Mutating a nanobody against a BrnT family toxin

The surface this nanobody covers is a patch of helices, strands and loops on a BrnT family toxin from Betaproteobacteria. Structures, and verdicts on whether binding rises, falls or holds, are computed rather than measured.

Target sequence: MAIKRIYKYSLTRTINASTIICMETQLIWDEAKRRENLAKHGLDFADAGEVLDSRFRMDTPVRRGGEDRIESVSYALGFLAVLTVVHTERDGAARVISFRPANREQREIYDAWLENECDEP

Starting nanobody: QVQLQESGGGLVEAGGSLRLSCLGSGLFSSLDRTGWFRQAPGKEREFVASISRSGDSTNYADSVKGRFTISRDNAKNTVYLQMSSLKPEDTAVYYCAGLDDDYRIVWGQGTQVTVSS

Numbering runs sequentially along each chain, with no antibody scheme. Each design mutates the running best, initially the starting nanobody, which has no reliably predicted placement on the target.

Problem: Is R to E at position 33, in CDR1, predicted to give a stronger binder, a weaker binder or no change?

Solution: A weaker binder. The charge reverses, but neither version docks convincingly, so contacts cannot explain the loss.

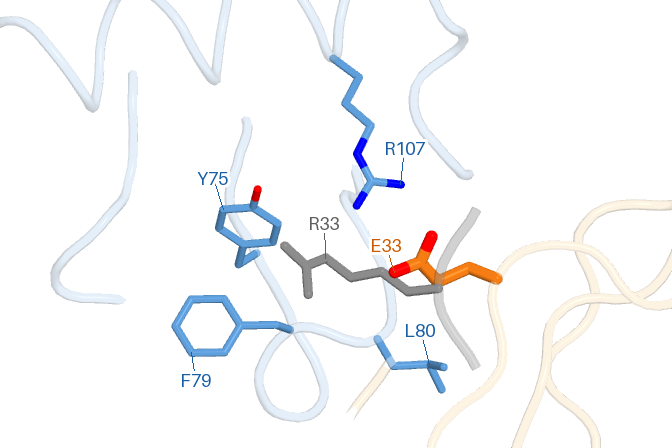
R to E at position 33 near target Y75, F79 and L80, with the old side chain gray, the new orange and target residues blue. The close-ups each come from a single predicted structure, whose polar contacts are dashed; a bond that most other predictions lack is treated as absent in the text.

Problem: Does Y to H at position 103, in CDR3, gain or lose predicted affinity?

Solution: Neither; it is about unchanged. A smaller polar ring leaves the placement just as uncertain, and the starting nanobody stays.

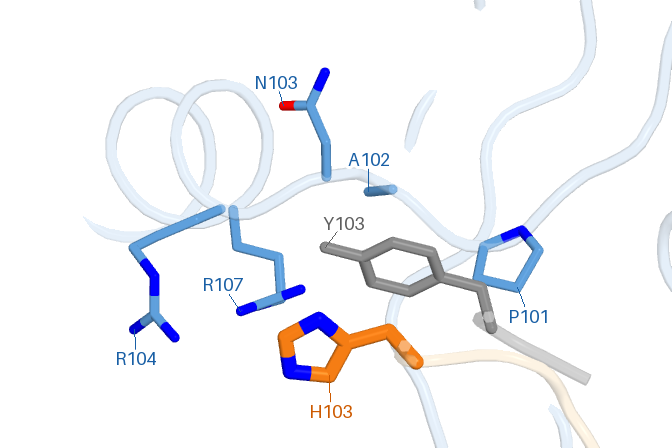
Y to H at position 103, with target P101, A102 and N103.

Problem: With G to I at position 35 (CDR1) and R to Y at position 104 (CDR3), is the binder predicted to become less sticky?

Solution: Yes, less sticky. One mutation adds bulk and the other removes a charge, but with no dependable model, neither can be singled out.

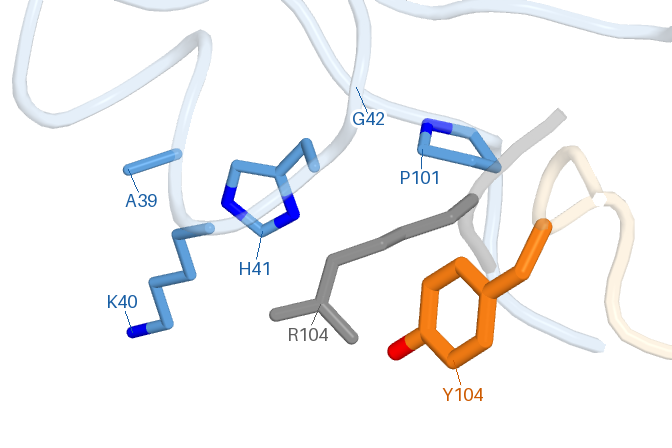
R to Y at position 104, with target K40, H41 and G42.

Problem: Is D to S at position 100, in CDR3, a gain, a loss or neutral for predicted binding?

Solution: A large gain, and this design becomes the running best. The nanobody now settles into a definite position, although its S100 makes no consistent target contact. The benefit may be indirect, perhaps from removing an unfavorable charge or changing the loop's shape.

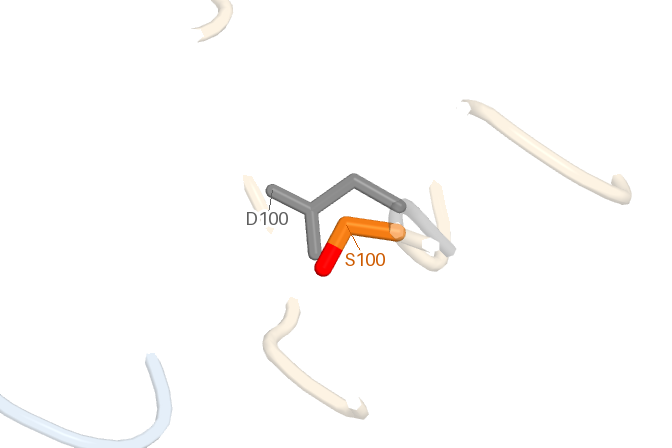
D to S at position 100, with no target residue near enough to draw.

Problem: Following I to Q at position 105, in CDR3, how does predicted binding compare with the running best?

Solution: It is far worse. Binder I105 forms a backbone-to-backbone hydrogen bond with target H41 and nestles against G42, L43, L77 and P101. With glutamine, no reliable placement remains. These largely nonpolar neighbors probably suit a hydrocarbon side chain better than an amide.

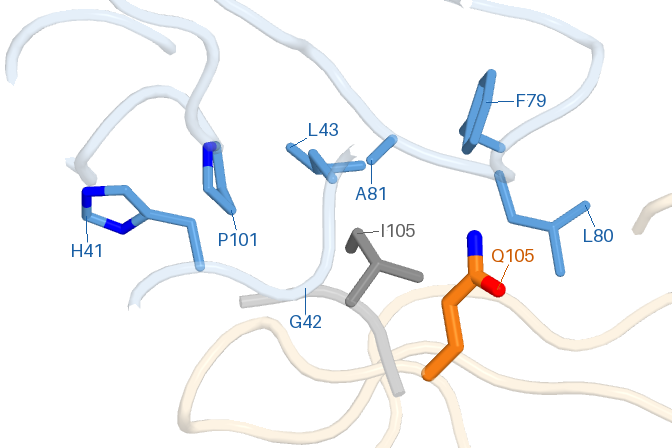
I to Q at position 105, with target H41, G42, L43 and P101.

Problem: If I introduce G to I at position 98, in CDR3, does predicted binding go down?

Solution: Yes, it drops sharply. Binder G98 only grazes target L80, and the variant no longer docks convincingly. Isoleucine may be too large or too nonpolar here.

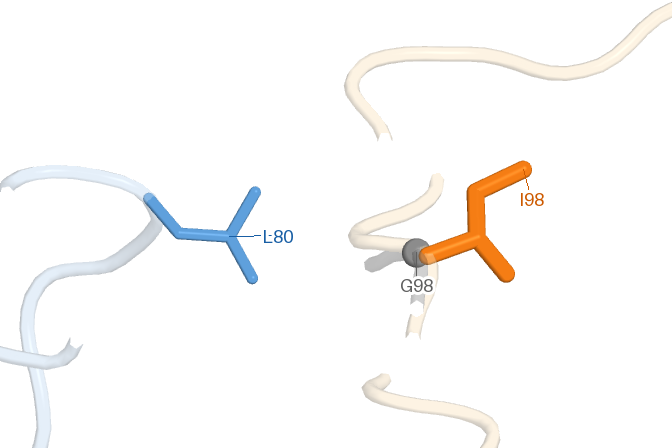
G to I at position 98, with target L80.

Problem: Where does I to K at position 105 belong: predicted stronger, weaker or unchanged?

Solution: Weaker. Lysine keeps only the contact with target L77, losing the H41 hydrogen bond. The nanobody shifts, and its R33 gains contacts with target Y75, F79 and A81. However, binder F37 leaves target L77, binder F47 leaves target G78, and binder R45 loses its salt bridge to target D47. Like glutamine, lysine seems too polar for this site.

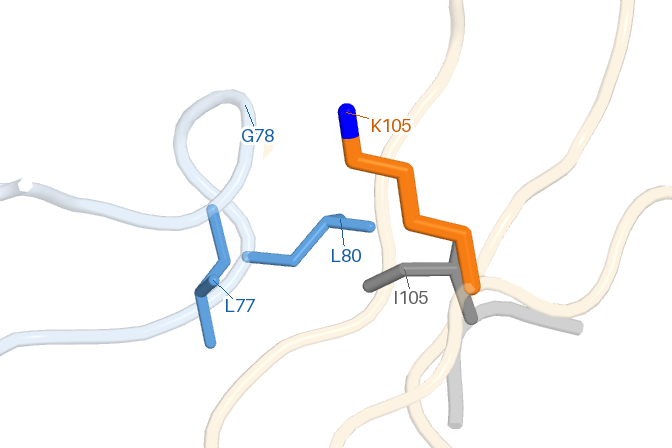
I to K at position 105, with target L77, G78 and L80, the old binder overlaid on the new pose.

Problem: Do G to W at position 35 and R to S at position 104 together gain or lose predicted affinity?

Solution: They lose a great deal. Binder G35 brushes target L80, and binder R104 rests against target K40 and H41; the variant has no trustworthy placement. Tryptophan could crowd the interface, but the mutations' effects cannot be separated.

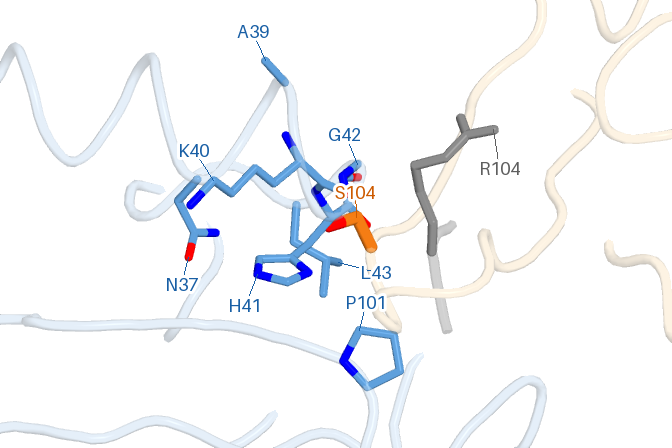
R to S at position 104, overlaid on the earlier pose, with target K40, H41 and G42.

Problem: With T to S at position 34 (CDR1) and S to A at position 50 (CDR2), is the binder expected to be less sticky?

Solution: Yes, much less. Binder position 34 skims target L80 either way, while position 50 loses its hydroxyl and trades light contact with target G78 and L80 for packing against F79. The nanobody shifts, and its R33, F47 and N59 gain contacts with that same F79. Meanwhile binder R45, L99 and Y103 lose target D47, P101 and N103 respectively. The new contacts apparently fail to compensate, and either mutation could be responsible.

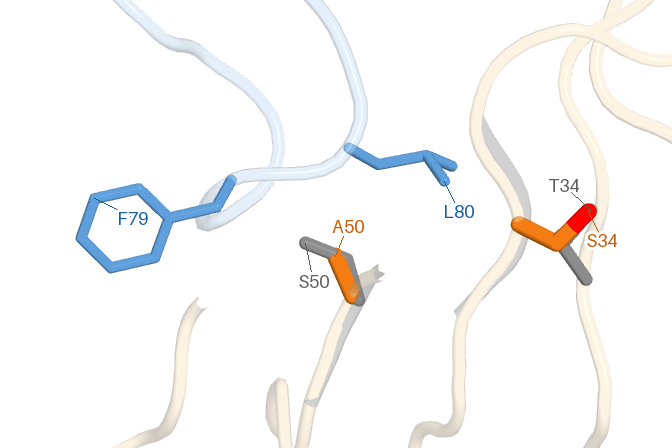
S to A at position 50 and T to S at position 34, with target F79 and L80, the old binder overlaid on the new pose.

Problem: Which label fits the predicted effect of R to L at position 33 plus Y to R at position 103: gain, loss or neutral?

Solution: Loss, and a large one. Binder R33 lies against target L80 and binder Y103 against target N103, but the variant's placement is uncertain. The new arginine might be repelled by the target's nearby R104, though neither mutation is tested alone.

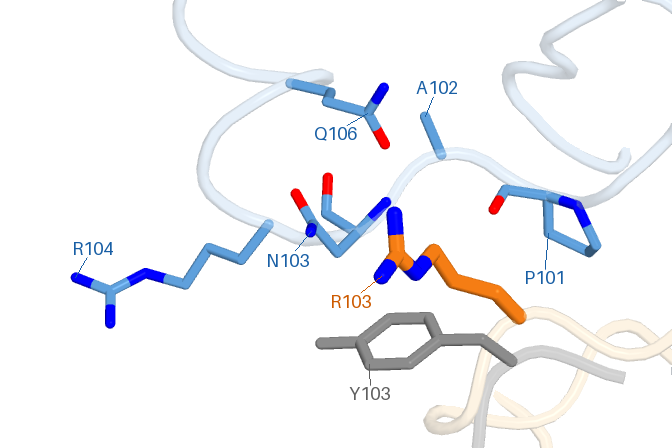
Y to R at position 103, overlaid on the earlier pose, with target N103, R104 and Q106.

Problem: After Y to F at position 103, how does modelled binding compare with the running best?

Solution: It is far worse. Removing just the hydroxyl from the ring beside target N103 leaves no reliable docking. Polarity may matter here, but the contacts do not explain so large an effect.

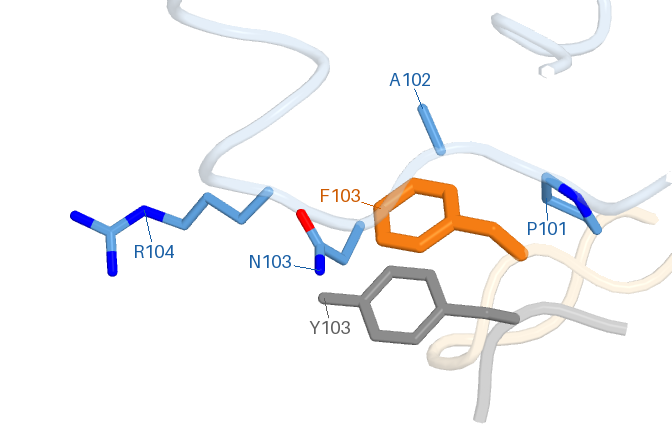
Y to F at position 103, overlaid on the earlier pose, with target P101, A102 and N103.

Problem: If I introduce R to A at both positions 33 and 104, does predicted binding fall?

Solution: No, it rises, and this design becomes the running best. Binder A33 only brushes target L80, while binder A104 keeps target H41 and lets go of K40. Shedding positive charge may suit a surface rich in basic residues, but the credit belongs to the pair.

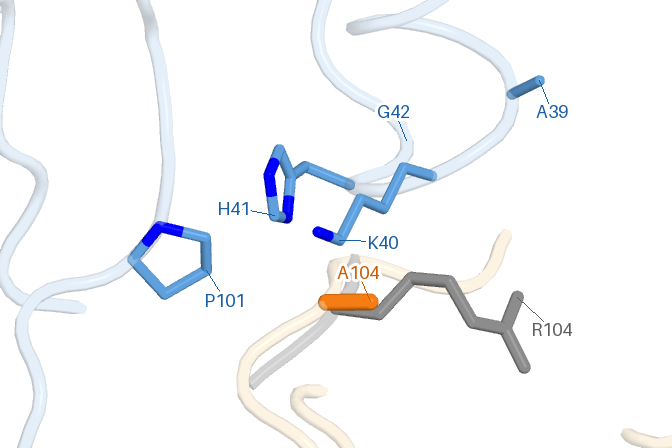
R to A at position 104, with target K40, H41 and G42.

Problem: Does G to T at position 98 make a predicted stronger binder, a weaker one or no difference?

Solution: A stronger binder, and the new running best. Neither residue touches the target consistently in these models. Elsewhere, binder D102 gains a salt bridge to target R107, and binder Y103 leaves target N103 to pack against H41 and form a backbone hydrogen bond with it. Threonine, smaller and more polar than isoleucine, may steady CDR3 without crowding it.

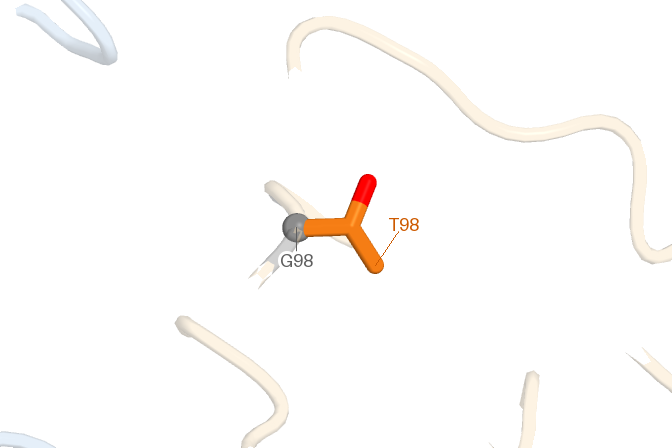
G to T at position 98, with no target residue near enough to draw.

Problem: Is Y to N at position 103 expected to gain or lose affinity?

Solution: Neither, so the running best stays. Asparagine keeps the backbone hydrogen bond to target H41 but not the packing, and binder W107 loses its packing against target G42. The ring appears dispensable in this arrangement.

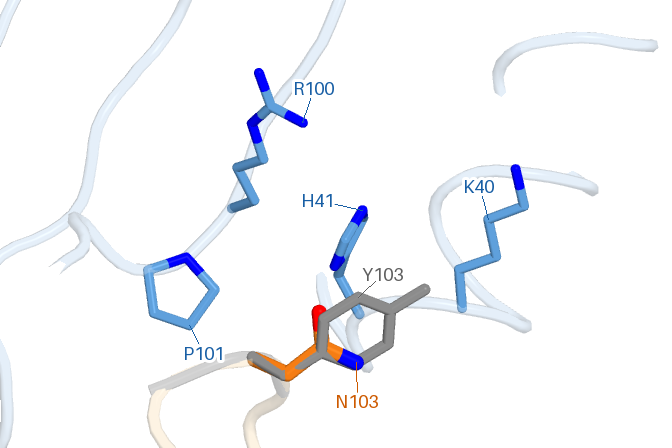
Y to N at position 103, with target K40, H41 and R100.

Problem: With G to I at position 35 alone, is the binder predicted to be less sticky?

Solution: Yes, much less. Glycine lightly touches target L80, and isoleucine leaves no dependable placement. As in the earlier paired mutations here, there is probably too little room for a bulky side chain.

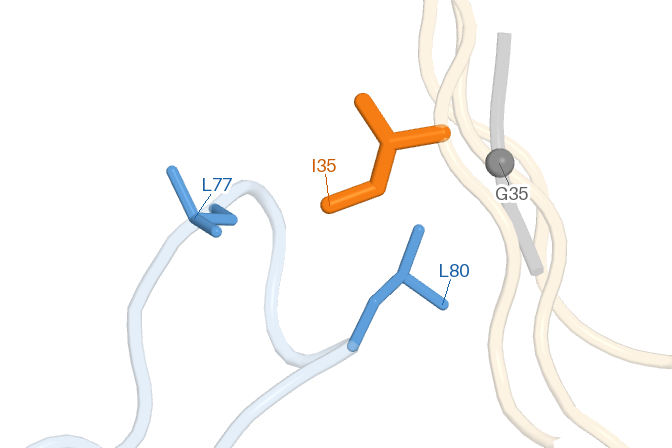
G to I at position 35, with target L77 and L80.

Problem: For predicted binding, is G to N at position 35 plus L to R at position 99 (CDR3) a gain, a loss or neutral?

Solution: A large loss. Binder G35 grazes target L80 and binder L99 sits against target A81 and P101, whereas the variant does not dock convincingly. Crowding at 35, charge on a nonpolar patch at 99, or both could be the cause.

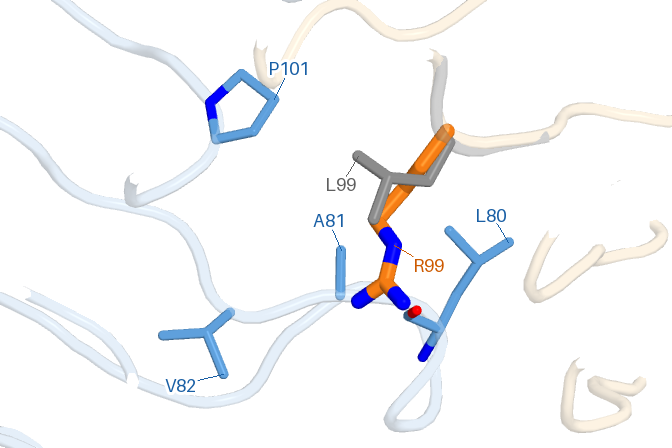
L to R at position 99, overlaid on the earlier pose, with target L80, A81 and P101.

Problem: Following Y to S at position 103, how does predicted binding compare with the running best?

Solution: It is comparable, and the running best stays. Like asparagine, serine gives up packing against target H41 but keeps the backbone hydrogen bond, which needs no large side chain.

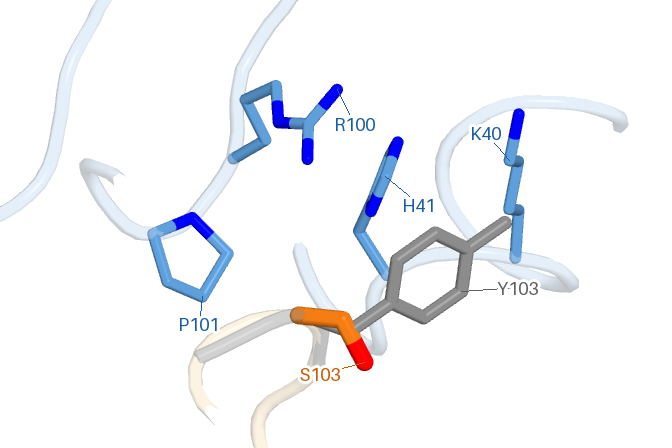
Y to S at position 103, with target K40, H41 and P101.

Problem: If I introduce N to L at position 59, in CDR2, does predicted binding go down?

Solution: Yes, steeply. Binder N59 lies against target F79, and with leucine the placement becomes unreliable. Leucine might seem a natural partner for an aromatic ring, and the contacts do not explain the loss.

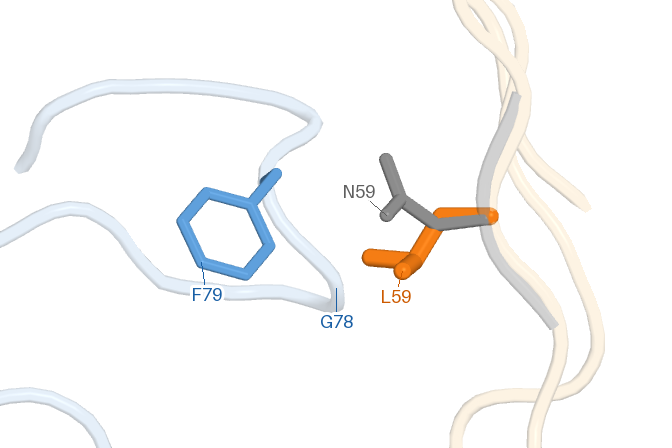
N to L at position 59, overlaid on the earlier pose, with target G78 and F79.

The best design overall carries D to S at position 100, R to A at positions 33 and 104, and G to T at position 98. It has a confidently modelled interface and is predicted to bind far better than the starting nanobody.

Final sequence: QVQLQESGGGLVEAGGSLRLSCLGSGLFSSLDATGWFRQAPGKEREFVASISRSGDSTNYADSVKGRFTISRDNAKNTVYLQMSSLKPEDTAVYYCATLSDDYAIVWGQGTQVTVSS

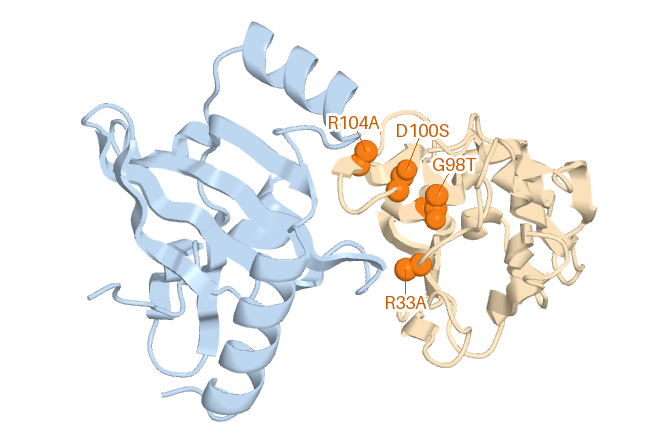
The final complex, with the target pale blue, the binder pale orange and side chains that differ from the start as orange spheres.

The predictions favor nonpolar side chains over the target's nonpolar patch. Binder I105 covers target L43, L77 and P101, and binder L99 covers target A81 and P101. From the framework, F37 meets target L77 and L80, and F47 meets target L77 and G78. Binder N59 rests on target F79.

Polar contacts complete the interface. Binder Y103 and I105 form backbone hydrogen bonds with target H41, while binder S50 and W107 bond to the backbones of target G78 and G42 respectively. Binder D102 forms a backbone hydrogen bond with target R100, and its acidic side chain pairs with target R107.

Within the binder, the models prefer serine at 100, threonine at 98 and alanines together at 33 and 104. They accept tyrosine, asparagine or serine at 103 in the final arrangement, although phenylalanine fares badly in an earlier one. They disfavor anything tried in place of glycine at 35, isoleucine at 98, leucine at 59, and polar or charged side chains at 105.